User: The target is riboflavin kinase from Staphylothermus marinus: MPIKLKGKIVSGLGVGAKYVQLYRGVFNKYLGIDPYPGTLNIDIGQDFFIYTKKLKAKIIPPPRKGLGCVLAYPGILMGIKIYVIKPCITNHGRNILEIISDKNLRKTLNLKDNDIVEIIIYDEEDYSYI

The starting antibody Fv, numbered sequentially along each chain, is: VH: QVQLQESGPGLVKPSETLSLTCTVSGFLSSKELFHWVRQAPGKGLEWLGVILSSGKSRYNTPFTSRLTISVDTSKNQFSLKLSSVTAADTAVYYCARSDFGYFDHWGQGTLVTVSS VL: EIVLTQSPDFQSVTPKEKVTITCRASQSIYGLLHWYQQKPDQSPKLLIKHATTLESGIPSRFSGSGSGTDFTLTINSLEAEDAATYYCQQGLTPLPTFGQGTKLEIK

Model: All structures and binding changes here are computed predictions, not lab measurements.

User: Which way does affinity move with heavy-chain L52→K?

Model: It is predicted to stay put. Leucine rests against target Y129; lysine keeps that contact and adds a hydrogen bond to target S128, without evident benefit. The starting design remains the running best.

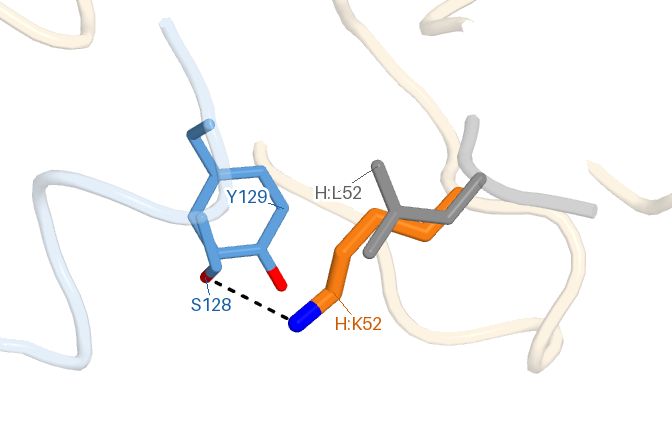
Heavy-chain L52→K beside target S128 and Y129, with the old side chain gray, the new one orange and target residues blue. Here and below, any dashes link polar atoms that lie close in one sampled model; the text follows the consensus of the predictions, so the two can differ.

User: Would heavy-chain F100→R with light-chain Q27→I bind any differently?

Model: Essentially no differently, by prediction, so neither is kept. Phenylalanine lies against target I76 and K81, while arginine trades the I76 contact for a hydrogen bond to the target's G79 backbone. Light-chain position 27 only grazes target M1 either way.

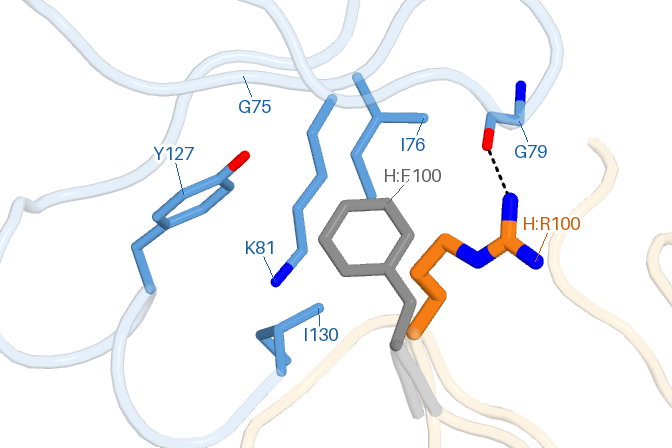
Heavy-chain F100→R near target I76, G79 and K81.

User: Would you keep or drop light-chain Y30→T with light-chain L95→S?

Model: Keep them; predicted binding improves slightly, making this the running best. Threonine gives up tyrosine's contact with target K4 and hydrogen bond to the P2 backbone, but retains I120 and reaches E118. Nearby, light-chain S28 gains a backbone hydrogen bond to target K4. Position 95 has no lasting target contact before or after, though neither mutation can be credited alone.

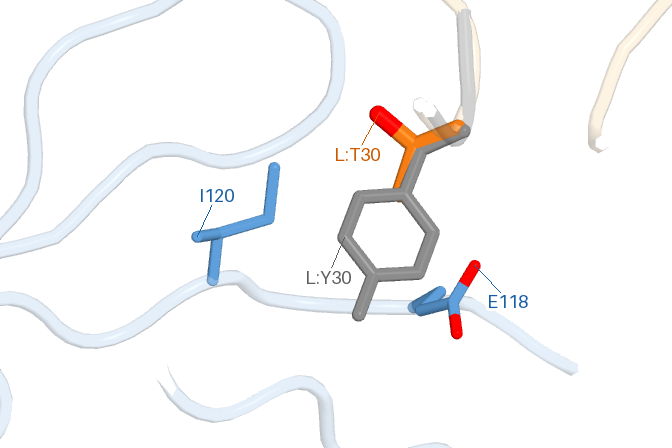
Light-chain Y30→T near target E118 and I120, with the old binder overlaid on the new pose.

User: What happens to binding with heavy-chain S57→A?

Model: It is expected to stay level, so serine stays. A backbone hydrogen bond to target Y129 gives way to a glancing contact, suggesting that this bond is dispensable.

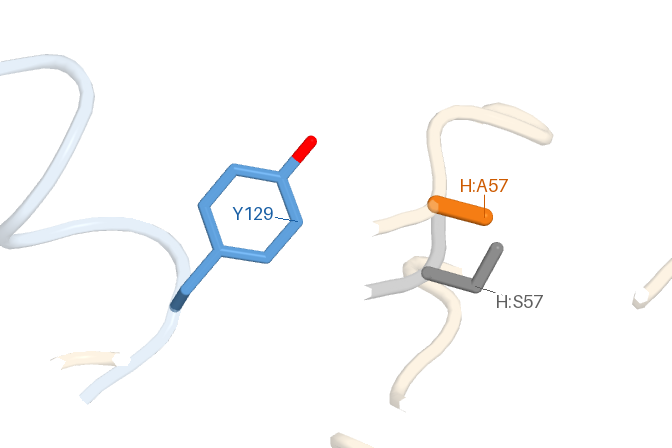
Heavy-chain S57→A beside target Y129.

User: Would I regret ordering heavy-chain L33→N with light-chain G31→Q?

Model: Not really; modelled binding is unchanged, and neither carries forward. Leucine contacts target Y129 and I130, whereas asparagine loses I130 and hydrogen-bonds to the S128 and Y129 backbone. Glutamine reaches target M78 where glycine had no steady partner, but light-chain L32 loses target I120. The gains and losses may cancel.

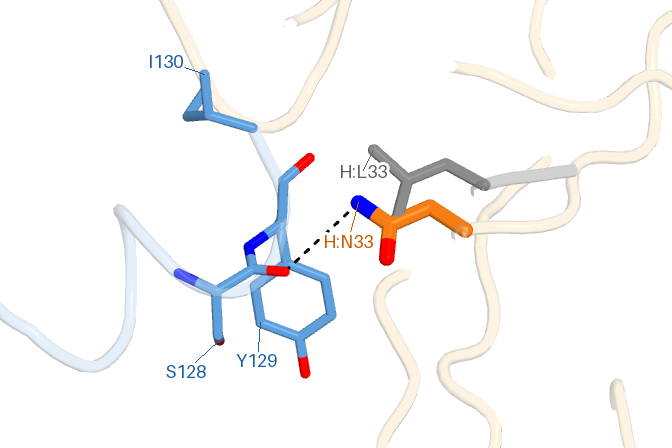
Heavy-chain L33→N near target S128, Y129 and I130.

User: Heavy-chain F100→Y with light-chain P94→L: keep or toss?

Model: Toss; predicted binding is far worse. In the running best, the phenylalanine meets target K81 and the proline meets target D126. This design cannot be placed reliably, so its contacts offer no explanation. An added hydroxyl or the loss of proline's rigidity could be responsible.

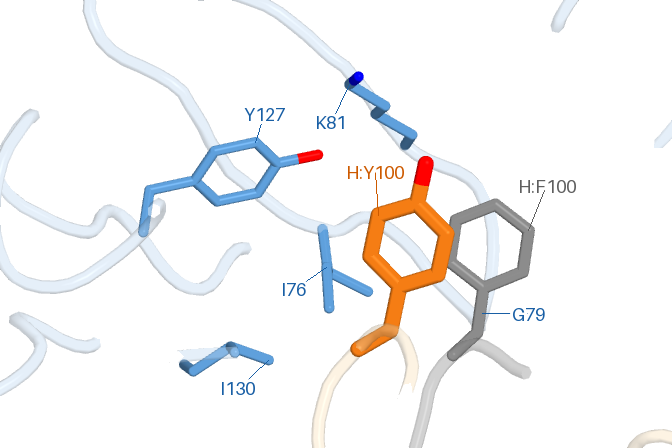
Heavy-chain F100→Y with target I76, G79 and K81.

User: Which way does affinity move with light-chain T30→V?

Model: Upward, in the prediction, and this becomes the running best. Valine keeps threonine's contacts with target E118 and I120 and adds K4. Swapping a hydroxyl for a methyl at similar size probably suits a surface made of isoleucine and the carbon stems of two charged residues.

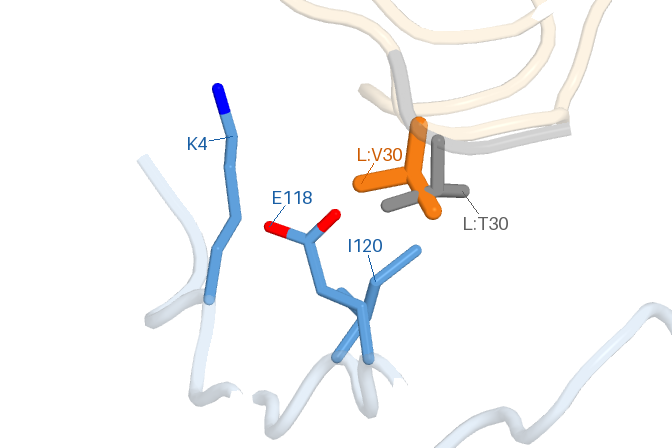
Light-chain T30→V near target K4, E118 and I120.

User: Would heavy-chain R58→V with light-chain L92→V bind any differently?

Model: Yes, far more weakly by prediction, so both are dropped. Arginine forms a salt bridge with target D126 and leans on Y129. Leucine contacts target P2 and I120 and makes a backbone hydrogen bond to Y122. The new arrangement is uncertain; valine lacks arginine's charge and leucine's reach, and either loss might matter.

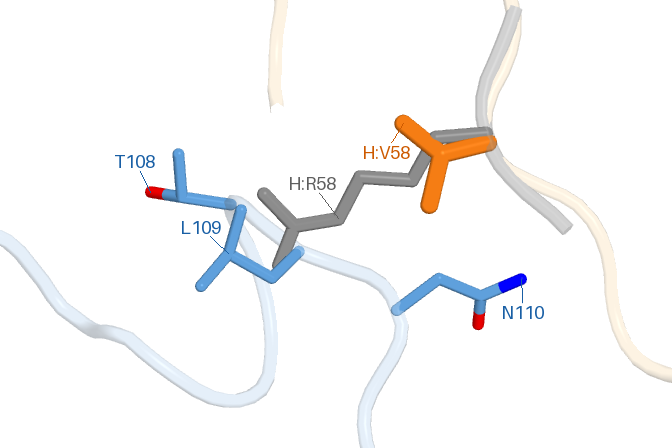
Heavy-chain R58→V with target T108, L109 and N110, the old binder overlaid on the new pose.

User: Would you keep or drop heavy-chain S57→V?

Model: Either way; computed binding doesn't shift, and the running best retains serine. Valine preserves the backbone hydrogen bond to target Y129, so the serine hydroxyl seems unnecessary.

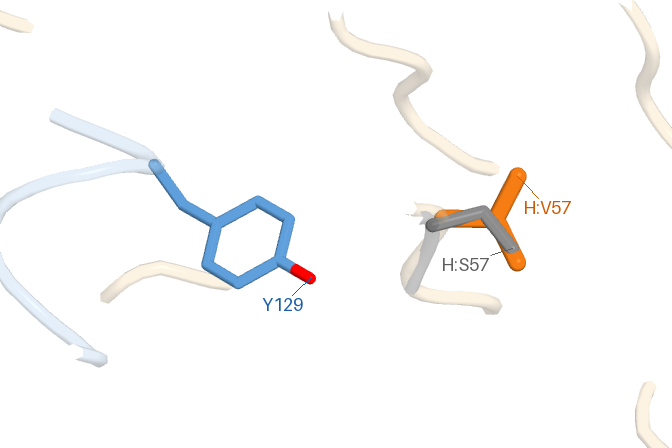
Heavy-chain S57→V beside target Y129.

User: What happens with light-chain V30→Y?

Model: Binding is predicted to deteriorate, so valine stays. Tyrosine still touches target K4 and I120 but loses E118. Light-chain S28 also loses its hydrogen bond to target K4, and light-chain L32 its contact with target I76. The bulky ring may keep the loop from settling closely.

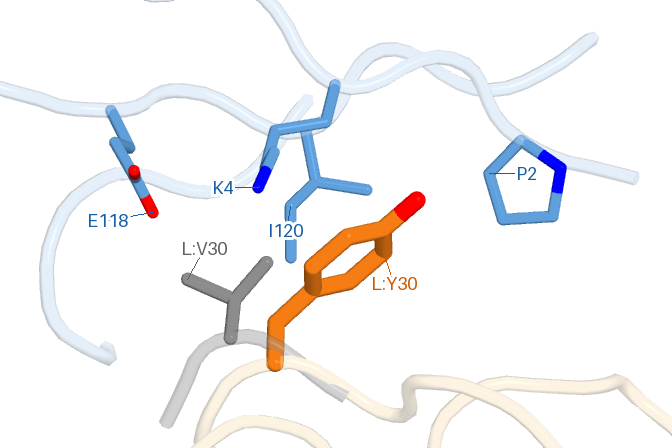
Light-chain V30→Y near target P2, K4, E118 and I120.

User: Would I regret ordering heavy-chain G101→I with light-chain L92→F?

Model: Probably; modelled binding gets much worse, and neither is kept. Glycine just brushes target I130, while leucine fits against target P2 and I120. Both replacements add bulk and might crowd the interface, but no dependable bound structure emerges to show whether either does.

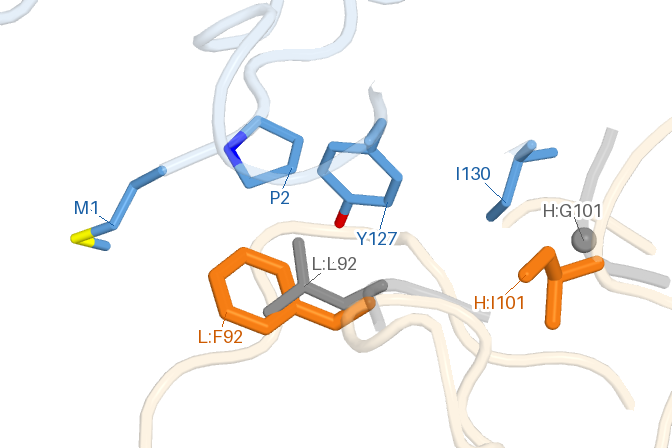
Light-chain L92→F and heavy-chain G101→I with target M1, P2, Y127 and I130, the old binder overlaid on the new pose.

User: Heavy-chain S57→Y: keep or toss?

Model: Toss; predicted binding worsens sharply. Serine makes a backbone hydrogen bond to target Y129, whereas the tyrosine design has no trustworthy placement. Since alanine and valine are tolerated, the ring is plausibly too large here.

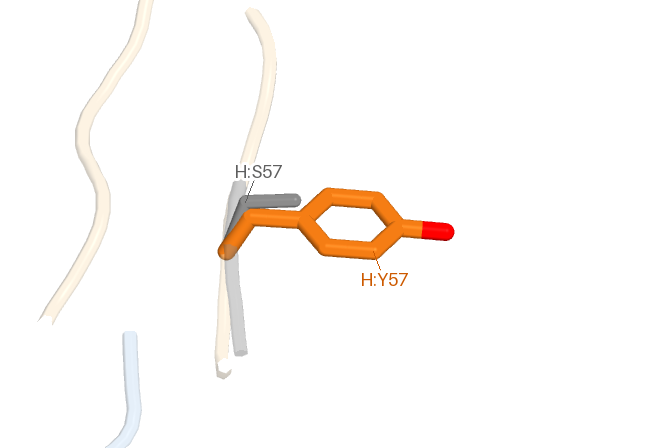
Heavy-chain S57→Y, with the old binder overlaid on the new pose.

User: Which way does affinity move with heavy-chain L52→K plus light-chain L32→M?

Model: Slightly upward, as predicted for the pair, and both join the running best. Lysine keeps leucine's contacts with target S128 and Y129 and adds a hydrogen bond to S128. Methionine touches target I76 and I120 just as leucine does, though its flexible chain may fit them better. Lysine alone is neutral in the starting design, but that different background leaves the credit unsettled.

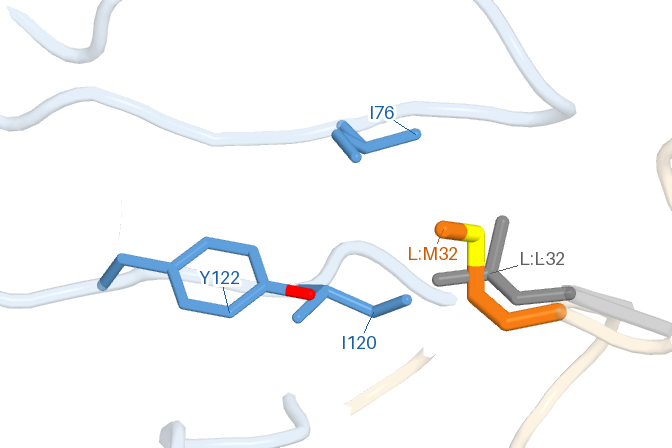
Light-chain L32→M near target I76, I120 and Y122.

User: Would heavy-chain L33→V bind any differently?

Model: No real difference is expected, and leucine stays. The shorter valine holds on to target Y129 but no longer reaches I130. As with asparagine, that second contact appears expendable.

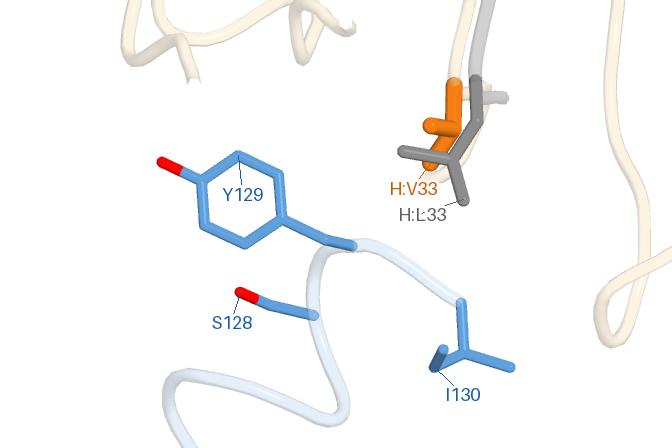
Heavy-chain L33→V near target S128, Y129 and I130.

User: Would you keep or drop heavy-chain K52→Y?

Model: Either way; predicted binding holds level, so lysine remains. Tyrosine loses the hydrogen bond to target S128 and the Y129 contact, only skimming S128. Heavy-chain K56 picks up both interactions and a salt bridge to target E125, which may compensate.

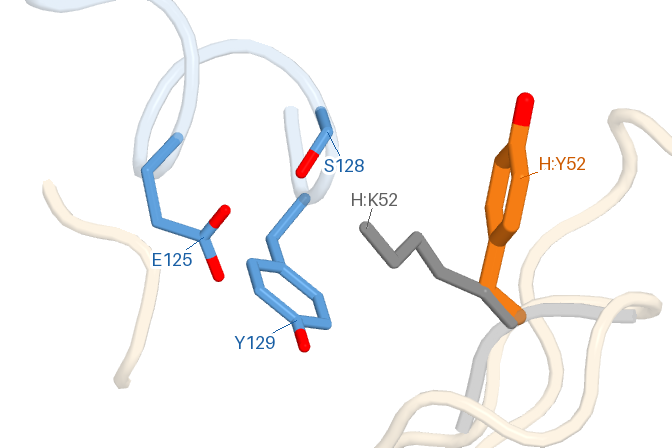
Heavy-chain K52→Y near target E125, S128 and Y129.

User: What happens with heavy-chain F100→I?

Model: Binding is predicted to improve, making this the running best. In the preceding best design, phenylalanine rests only against target K81, while isoleucine contacts I76, G79 and K81. A compact, branched hydrophobic side chain seems to fit this patch better than a flat ring.

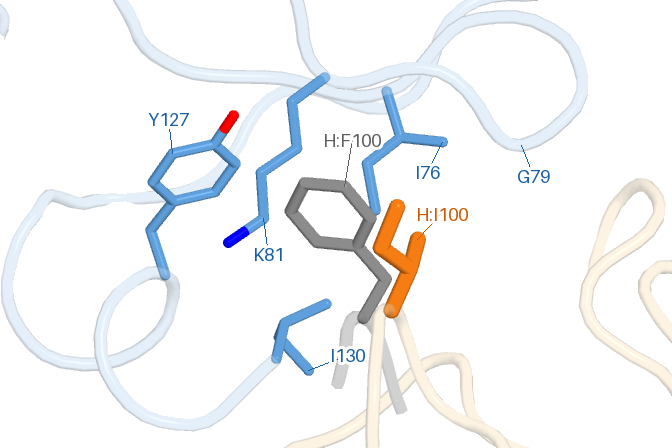
Heavy-chain F100→I near target I76, G79 and K81.

User: Which design is best overall?

Model: The one carrying heavy-chain L52→K and F100→I with light-chain Y30→V, L32→M and L95→S. Its interface is confidently modelled, and its predicted binding is far better than the starting design's.

Its sequence is: VH: QVQLQESGPGLVKPSETLSLTCTVSGFLSSKELFHWVRQAPGKGLEWLGVIKSSGKSRYNTPFTSRLTISVDTSKNQFSLKLSSVTAADTAVYYCARSDIGYFDHWGQGTLVTVSS VL: EIVLTQSPDFQSVTPKEKVTITCRASQSIVGMLHWYQQKPDQSPKLLIKHATTLESGIPSRFSGSGSGTDFTLTINSLEAEDAATYYCQQGLTPSPTFGQGTKLEIK

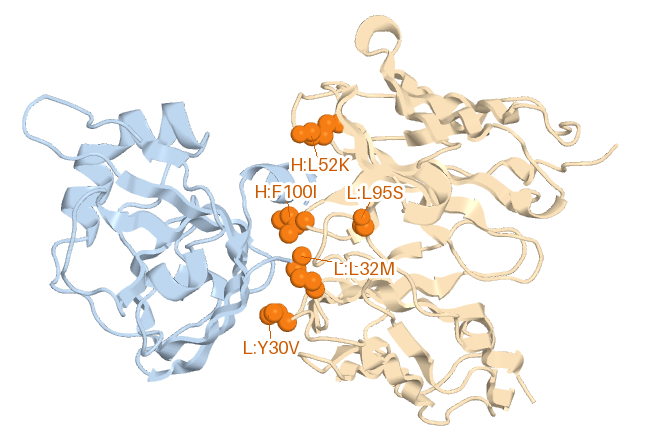
The final complex, with the target pale blue, the binder pale orange and side chains that differ from the start as orange spheres.

User: What does this target want from a binder?

Model: The predictions favor moderately sized, nonaromatic hydrophobic side chains against the target's strands: light-chain V30 on target K4, E118 and I120, light-chain M32 on target I76 and I120, and heavy-chain I100 on target I76 and K81. The valine and isoleucine have the clearest individual support.

On the target's helix, Y129 is surrounded by heavy-chain L33, V50, K52, S57 and R58. Heavy-chain positions 33 and 52 accept polar or hydrophobic residues, and extra hydrogen bonds there bring no clear gain.

The predictions also favor preserving the salt bridge from heavy-chain R58 to target D126, along with tiny heavy-chain G101 and nonpolar light-chain L92 and P94, although that evidence comes only from paired mutations. They argue against tyrosine at light-chain position 30 and especially at heavy-chain position 57, where smaller side chains fare better.